Scientist: The target is a bacterial protein, large polyvalent protein-associated domain-containing protein, possibly just one domain of it: MGIEEILQRDSKYKYMLLGRMQSDCEYYLGFGNRNQSRLWAGNEEKQIEYMKQLYNSFDEDEKPQWLSMSQILDYARQMIPSAE

The starting antibody Fv, numbered sequentially along each chain, is: VH: EVQLLESGGGLVQPGGSLRLSCAASGFTDDYYLLSWVRQAPGKGLEWVSSIQPPIDSTYYADSVKGRFTISRDNSKNTLYLQMNSLRAEDTAVYYCARHDLRIGSSSGDASVWGQGTTVTVSS VL: QAVLTQPASLSASPGASASLTCTLRSGINVGEYVIYWYQQKPGSPPQYLLRYYSDKFKQQGSGVPSRFSGSKDASANAGILLISGLQSEDEADYYCMIIHSRRLVFGGGTKLTVL

Co-folded model of the target and the binder:
């Protein structure tokens, strides 16, 4: 399923996927020892790009309380060395 | 309206086990987080564990990881906390809580708590 | 370093106002969080008062008097609970909370005394 199809899904599905992708980032930066094979999107850059698109696809009243754009950007800084 | 009622607390020796239950009613959507929160005598509130329906992803405080297991039974509208290898520092009142995960308005209170159940770990 | 910091105690007179603060640590921004507030009296569970994200997105808890209100002070990186027209029954412990990465993160609580 590509990102375009994912963005057309209902908010419940997108919430679950975004939560899974956050958990993947936490594992990657922690016990996963930066293993990109555990990232849902397959690599660091796609992971961050998909998370940004998912986050921005929510209406303001439905944006998740448990993940902010600042956190996503912080994952990017830690996962993608050239993202400075 | 959402209502929560905990049970299963009691006195147990160190190394023992207990299973806490939280009977829930009135859930109306899928954008919520179910949690266990505890409060030791004279202390503040401490998050223990959360579960997020419907895929039931689970999250634990470092202090309980590997010893406690959160689960739910959707057919009985019940949240569980299985507590193994209990220690004296686990002595607390344990609350179940439900939180709306959306920023916008919900049809009821965005934060709902039970009355608590007391766990005492002592030899 | 604690994620949420609350002063341990605060005193105010009956009929006055109390402004309780909940300061987020550096590195996280109060503007991005919904701030939950709870009142707790001895021997009782915490009682949900309100949550505040913005003036557009906020919720008063069921049965909570309108003299309780939430706001944010962006320059202090803090959530604020304002209690106006203080009454003796407002004497209690007050906790703030945020949901951060699916964890409930609580402040240490403020004991409010109404003298």
């Amino acid at each position: 399923m590509g990102i375009e199809e994912i963005l057309q899904r209902d908010s419940k599905y997108k919430y679950m996927l975004l939560g899974r992708m956050q958990s993947d980032c936490e594992y990657y930066l922690g016990f996963g020892n930066r293993n990109q094979s555990r990232l849902w999107a397959g690599n660091e850059e796609k992971q961050i790009e998909y998370m940004k698109q998912l986050y921005n696809s929510f209406d303001e009243d439905e944006k998740p309380q448990w993940l902010s754009m600042s956190q996503i950007l912080d994952y990017a800084r830690q996962m993608i060395p050239s993202a400075e | 309206e959402v209502q929560l009622l905990e049970s299963g607390g009691g006195l147990v020796q160190p190394g023992g086990s207990l299973r806490l239950s939280c009977a829930a009613s009135g859930f109306t959507d899928d954008y919520y987080l179910l949690s266990w929160v505890r409060q030791a005598p004279g202390k503040g509130l401490e998050w223990v564990s959360s579960i997020q329906p419907p895929i039931d992803s689970t999250y634990y405080a470092d202090s309980v990881k590997g010893r406690f297991t959160i689960s739910r039974d959707n057919s009985k509208n019940t949240l569980y906390l299985q507590m193994n290898s209990l220690r004296a520092e686990d002595t607390a009142v344990y609350y179940c809580a439900r939180h709306d995960l959306r920023i916008g308005s919900s049809s009821g209170d965005a934060s709902v708590w039970g009355q608590g159940t007391t766990v005492t770990v002592s030899s | 370093q604690a994620v949420l910091t609350q002063p341990a105690s605060l005193s105010a007179s009956p009929g006055a106002s109390a402004s309780l603060t909940c300061t987020l640590r550096s590195g996280i921004n109060v503007g991005e969080y919904v701030i939950y507030w709870y009142q707790q009296k001895p021997g009782s569970p915490p009682q949900y008062l309100l949550r505040y994200y913005s003036d557009k997105f906020k919720q008063q808890g069921s049965g909570v008097p309108s003299r309780f209100s939430g706001s944010k002070d962006a320059s202090a990186n803090a959530g604020i609970l304002l209690i106006s027209g203080l009454q003796s029954e407002d004497e209690a412990d007050y906790y703030c909370m945020i949901i951060h990465s699916r964890r409930l993160v609580f402040g240490g609580g403020t004991k409010l005394t109404v003298l």

Colleague: All the structures and binding effects here are computed predictions, not laboratory measurements.

Scientist: The first trial is heavy Ile103Glu, in CDR-H3. Is it tolerated without loss of affinity?

Colleague: No, predicted affinity falls sharply against the starting design, our reference. Heavy Ile103 rests against target Lys63 and makes a backbone hydrogen bond with target Asp61. With glutamate there is no reliable pose, perhaps because the target's acidic Glu60 and Asp61 repel it.

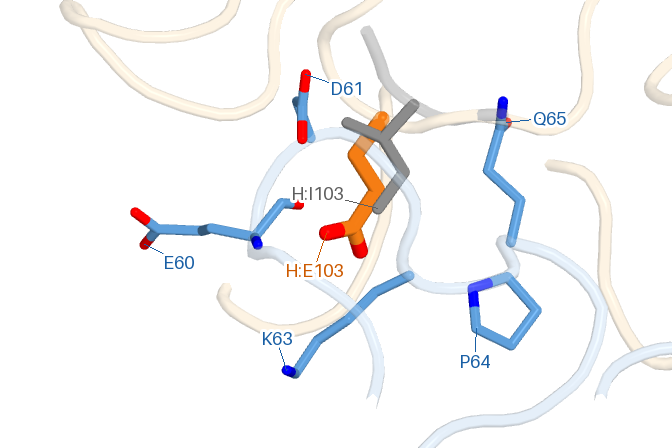
Heavy Ile103Glu near target Glu60, Asp61 and Lys63, with the old side chain gray, the new one orange and target residues blue. In every panel, a dashed line is a polar contact in that particular model; some don't hold up in repeat predictions, and the text doesn't count them.

Scientist: Is light Ile99Ser, in CDR-L3, a gain, a loss or neutral for binding?

Colleague: A large predicted loss. The isoleucine lies against target Gln65 and Trp66, whereas the variant cannot be placed with confidence. Serine is probably too small and polar to fill that space.

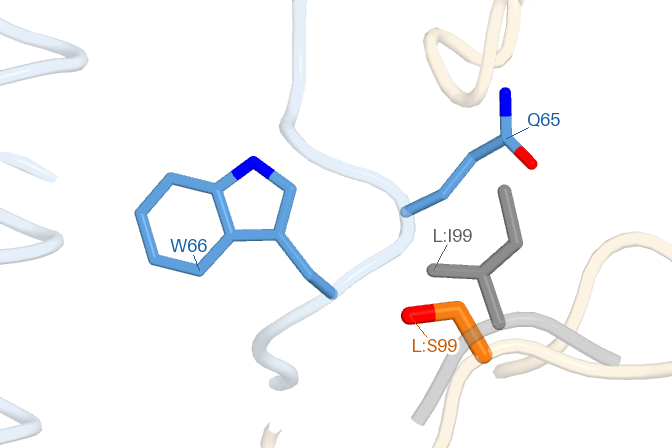
Light Ile99Ser, laid onto the reference pose beside target Gln65 and Trp66.

Scientist: Does heavy Asp100Ser, in CDR-H3, reduce affinity?

Colleague: Yes, it reduces the computed affinity. A backbone hydrogen bond to target Gln65 survives, but heavy Asp30 loses its packing and salt bridge with target Lys12, and heavy Arg102 comes away from target Glu62. The aspartate may help indirectly by holding the loops in position.

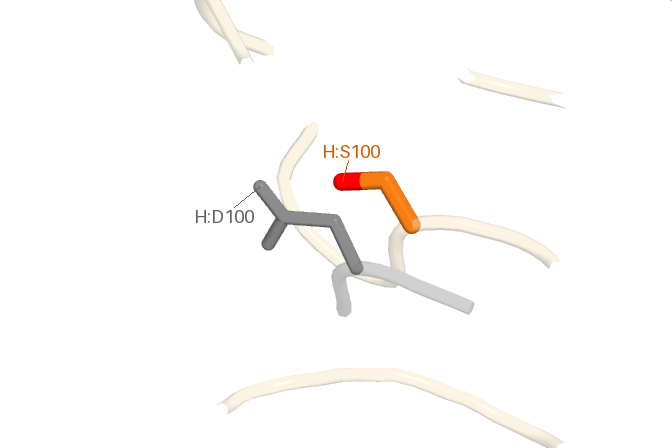
Heavy Asp100Ser, with no target residue close enough to draw.

Scientist: Back at light 99, does binding go down after Ile99Arg?

Colleague: Yes, it is predicted to go far down. The fit against target Gln65 and Trp66 gives way to an uncertain pose. Since both serine and arginine fare badly, this spot seems to need a moderately sized hydrophobic side chain.

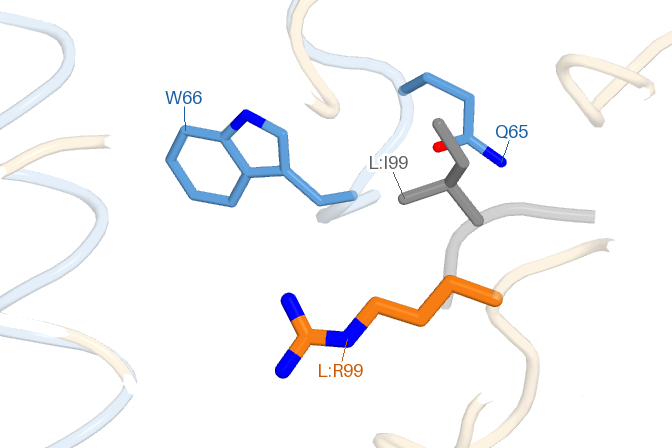
Light Ile99Arg beside target Gln65 and Trp66.

Scientist: Does light Glu32Tyr, in CDR-L1, bind less or more avidly than the reference?

Colleague: Less avidly, by prediction. The glutamate touches target Ser68 and Ser70, hydrogen bonding to both the backbone and side chain of the latter. Tyrosine keeps the packing but makes neither bond, which likely explains the decline. Heavy Pro54 also loses contact with target Lys12.

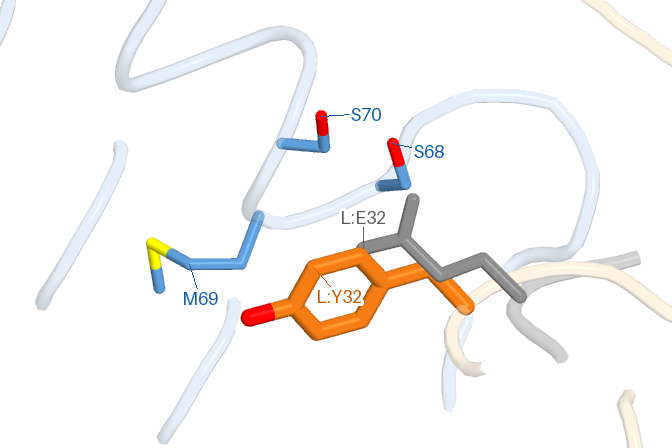
Light Glu32Tyr with target Ser68, Met69 and Ser70.

Scientist: Would heavy Arg102Asn, in CDR-H3, outcompete the reference?

Colleague: No, it is expected to lose by a wide margin. The arginine lies against target Glu62 while its backbone bonds to target Gln65. No dependable pose emerges with asparagine, which may lack the reach and positive charge that suit this acidic stretch.

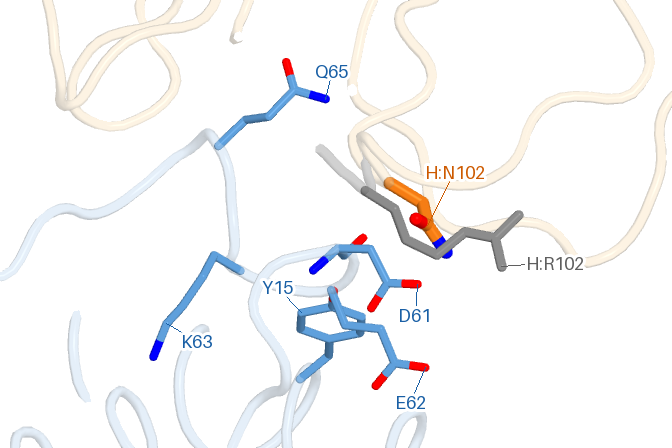
Heavy Arg102Asn among target Tyr15, Glu62 and Gln65.

Scientist: Is light Arg102Glu, in CDR-L3, tolerated without loss of affinity?

Colleague: No, modelled affinity drops. This arginine contacts target Gly19 and Trp66, and glutamate keeps only the tryptophan contact. The shorter side chain apparently cannot reach the helix carrying target Gly19.

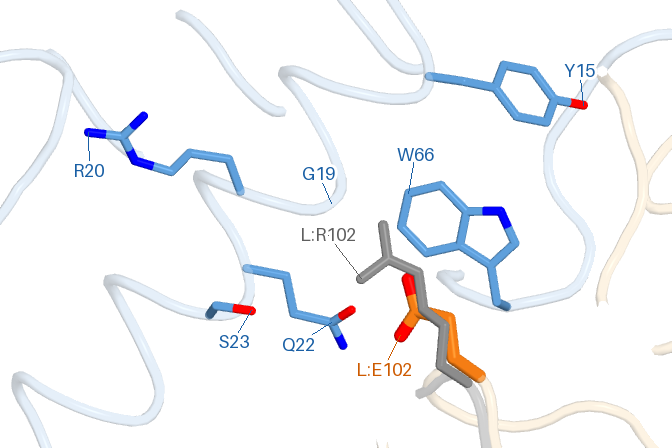
Light Arg102Glu near target Gly19, Gln22 and Trp66.

Scientist: How would you label light Tyr36Pro, in CDR-L1: gain, loss or neutral?

Colleague: A severe loss in predicted binding. The tyrosine both presses against target Gln65 and hydrogen bonds to it. Proline leaves the pose unresolved, plausibly because it removes the aromatic ring and hydroxyl and may also distort the backbone.

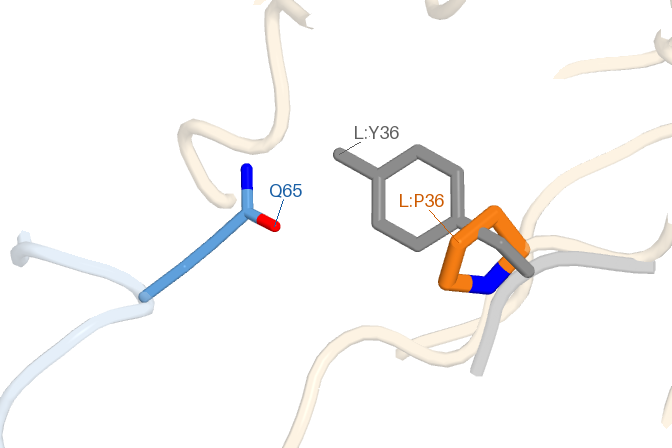
Light Tyr36Pro, laid onto the reference pose beside target Gln65.

Scientist: Does light Glu32Arg reduce affinity?

Colleague: Yes, it greatly reduces predicted affinity, and no trustworthy pose remains. Glutamate can accept hydrogen bonds from target Ser70, near the start of a helix, where negative charge is generally welcome. Arginine, a positively charged donor, is probably a poor match.

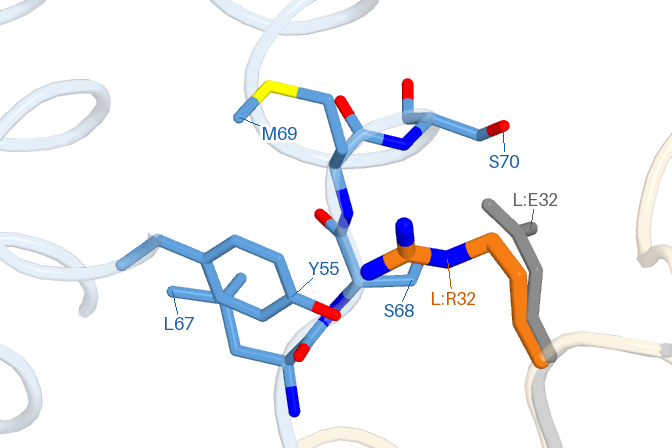
Light Glu32Arg, laid onto the reference pose near target Ser68, Met69 and Ser70.

Scientist: After light Val34Glu, also in CDR-L1, does binding go down?

Colleague: Yes, computed binding drops steeply. The valine sits against target Gln65, as do light Tyr36 and Ile99, but the variant has no convincing placement. Burying a longer, charged side chain there is likely costly.

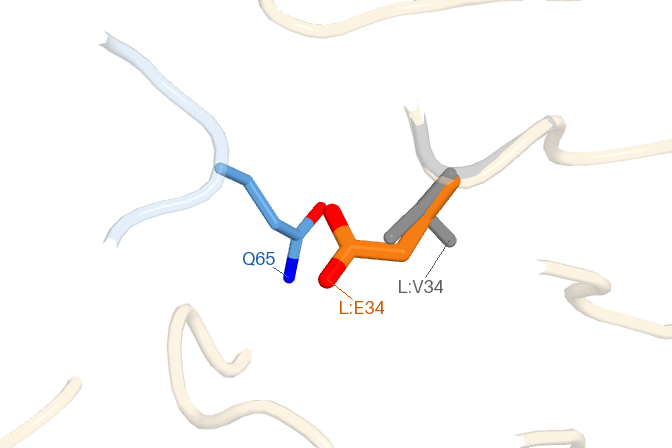
Light Val34Glu, laid onto the reference pose next to target Gln65.

Scientist: Does heavy Ile103Arg bind less or more avidly than the reference?

Colleague: More avidly in the predictions, so it becomes the reference. Arginine keeps the isoleucine's contacts with target Asp61 and Lys63. It adds a salt bridge to target Glu60, a hydrogen bond to target Tyr55 and a backbone bond with target Lys63. Charge complementarity would explain why arginine helps where glutamate hurts.

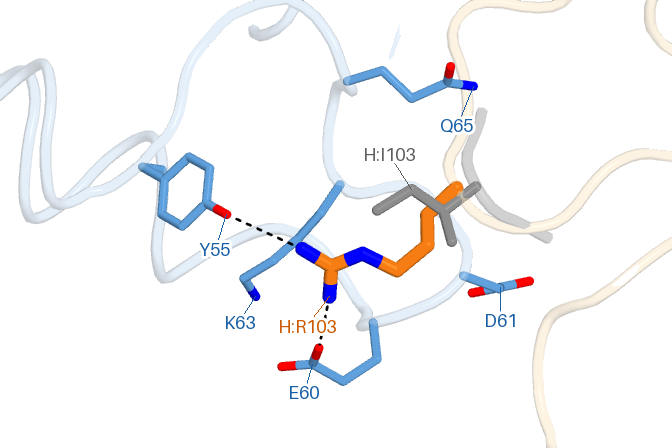
Heavy Ile103Arg with target Tyr55, Glu60, Asp61 and Lys63.

Scientist: Would heavy Arg103Trp outcompete this reference?

Colleague: No, it is predicted to lose badly, and its pose is uncertain. Tryptophan cannot replace the salt bridge to target Glu60, and its rigid bulk may not fit where arginine reaches target Tyr55.

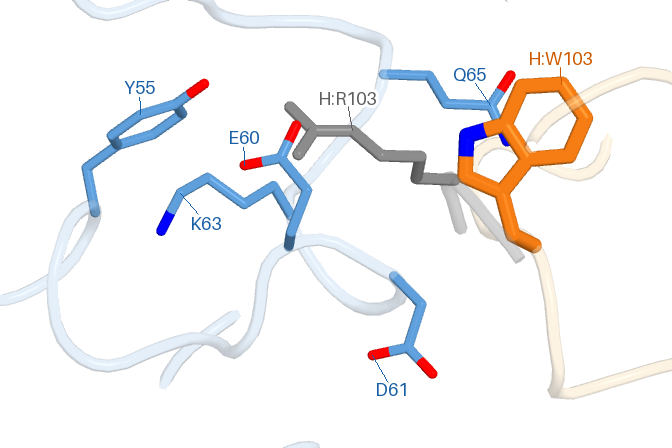
Heavy Arg103Trp near target Tyr55, Glu60 and Lys63.

Scientist: Is heavy Arg103Gln tolerated without loss of affinity?

Colleague: No, predicted affinity is lower. Glutamine touches target Glu60 and Lys63 and bonds to their backbones, but lacks the salt bridge and the bond to target Tyr55. Heavy Asp30 also loses its salt bridge with target Lys12. Polarity alone seems insufficient, and arginine stays.

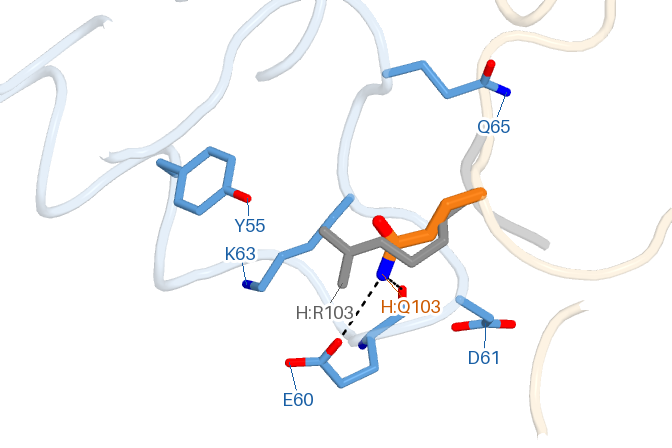
Heavy Arg103Gln beside target Tyr55, Glu60 and Lys63.

Scientist: Is light Glu32Gln a gain, a loss or neutral?

Colleague: A loss in computed binding. Glutamine hydrogen bonds to target Ser68 and Ser70 but misses glutamate's bond to the latter's backbone, and light Arg102 slips off target Gly19. Taken with tyrosine and arginine, this suggests that the carboxylate itself matters.

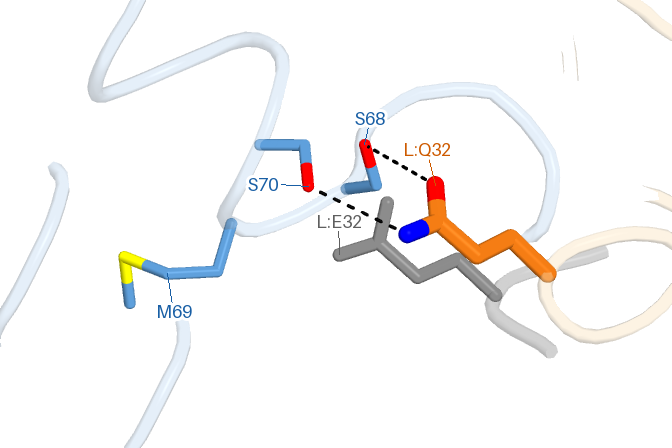
Light Glu32Gln with target Ser68, Met69 and Ser70.

Scientist: Does heavy Ser106Lys, in CDR-H3, reduce affinity?

Colleague: No, it raises predicted affinity and joins the reference. The serine has no lasting contact with the target, whereas lysine forms salt bridges with target Asp61 and Glu62. Its length and charge appear to engage more of the acidic patch that heavy Arg103 already uses.

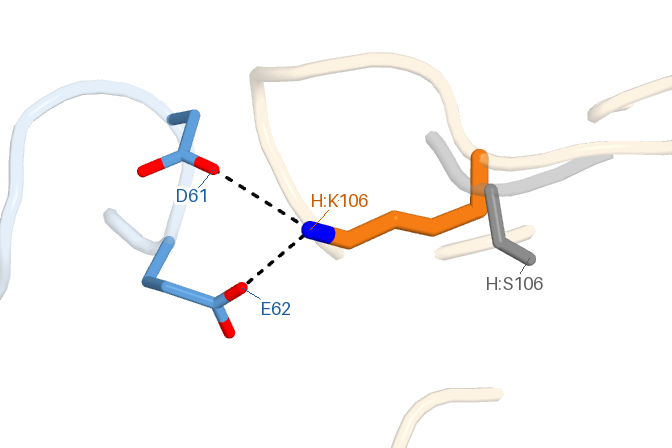
Heavy Ser106Lys with target Asp61 and Glu62.

Scientist: After light Phe57Ile, in CDR-L2, does binding go down?

Colleague: No, modelled binding goes up instead, and the mutation is carried forward. Both side chains lie against target Glu60 and Asp61. Meanwhile, light His100 loses contact with target Gln71, and light Ser101 loses its backbone bond with target Trp66. The contacts do not explain this gain.

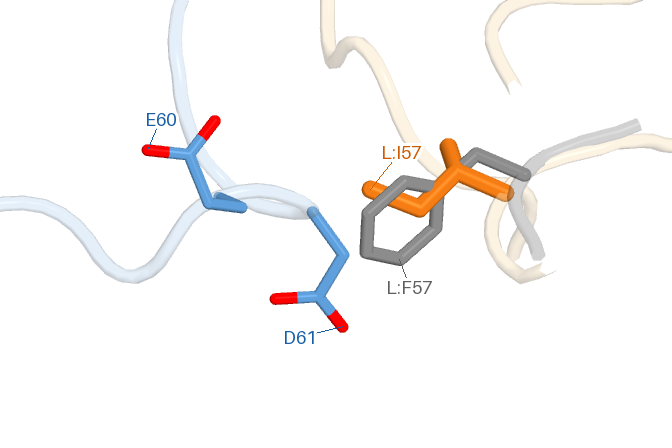
Light Phe57Ile beside target Glu60 and Asp61.

Scientist: Does light Ser101Asp, in CDR-L3, bind less or more avidly than the reference?

Colleague: About equally avidly, by prediction, so serine stays. Serine hydrogen bonds to target Gln71, and aspartate bonds to target Gln22 as well. The cost of stripping water from a charged group may cancel that benefit.

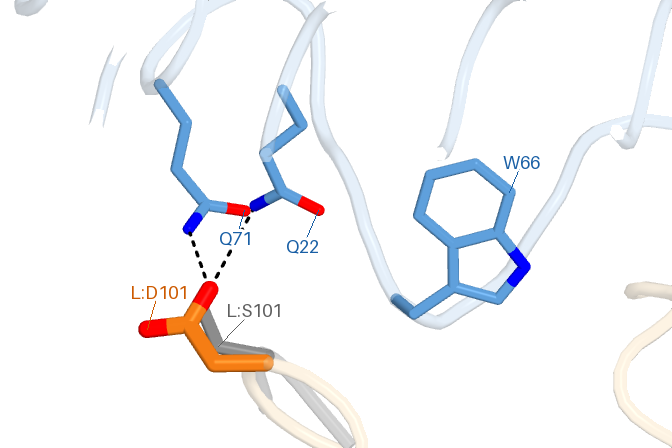
Light Ser101Asp among target Gln22, Trp66 and Gln71.

Scientist: Would heavy Gln52Phe, in CDR-H2, outcompete the reference?

Colleague: Yes, it is predicted to, and it becomes the reference. Glutamine only grazes target Tyr15 and Trp66, while phenylalanine settles against the tryptophan. Heavy Pro54 and Arg102 gain contact with target Tyr15, and heavy Ile55 with target Gly19. In exchange, heavy Leu101 loses backbone hydrogen bonds to the side chains of target Tyr15 and Gln65, and light Arg102 leaves target Trp66. Better packing around the aromatic residues probably outweighs those losses.

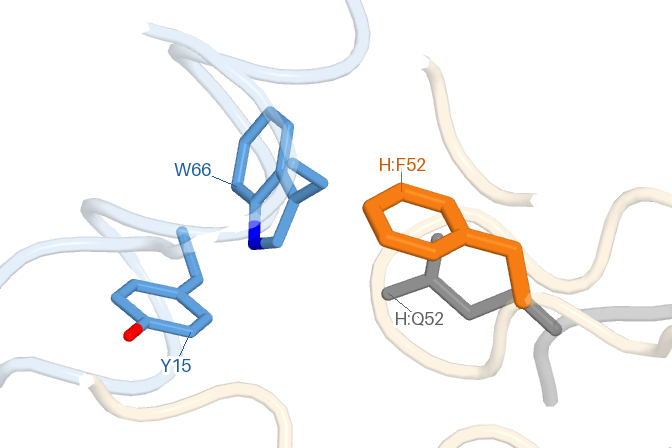
Heavy Gln52Phe with target Tyr15 and Trp66.

Scientist: Which design is best overall?

Colleague: The one combining heavy Gln52Phe, Ile103Arg and Ser106Lys with light Phe57Ile. It is predicted to bind far better than the start, with a confidently modelled interface: VH: EVQLLESGGGLVQPGGSLRLSCAASGFTDDYYLLSWVRQAPGKGLEWVSSIFPPIDSTYYADSVKGRFTISRDNSKNTLYLQMNSLRAEDTAVYYCARHDLRRGSKSGDASVWGQGTTVTVSS VL: QAVLTQPASLSASPGASASLTCTLRSGINVGEYVIYWYQQKPGSPPQYLLRYYSDKIKQQGSGVPSRFSGSKDASANAGILLISGLQSEDEADYYCMIIHSRRLVFGGGTKLTVL

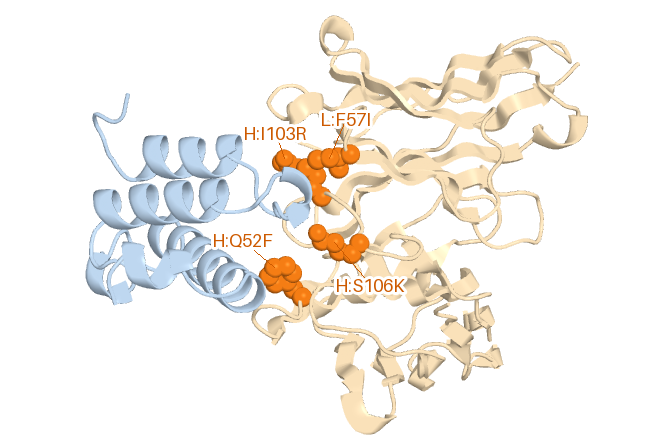
The final complex, with the target pale blue, the binder pale orange and side chains that differ from the start as orange spheres.

Scientist: What does this target want from a binder?

Colleague: The predictions favor long, positive side chains at heavy 102, 103 and 106, facing target Glu60, Asp61 and Glu62, while the CDR-H3 backbone pairs with the target's. Around target Gln65 and Trp66, they favor hydrophobic and aromatic packing from light Val34, Tyr36 and Ile99 and heavy Phe52. They also prefer glutamate at light 32 for target Ser70, arginine at light 102 near target Gly19 and, for less clear reasons, heavy Asp100 and light Ile57. Light 101 takes serine or aspartate.

They argue against acidic, neutral or bulky aromatic replacements for heavy Arg103, against removing the carboxylate at light 32, and against putting charge, proline or a small polar residue into the light chain cluster around target Gln65.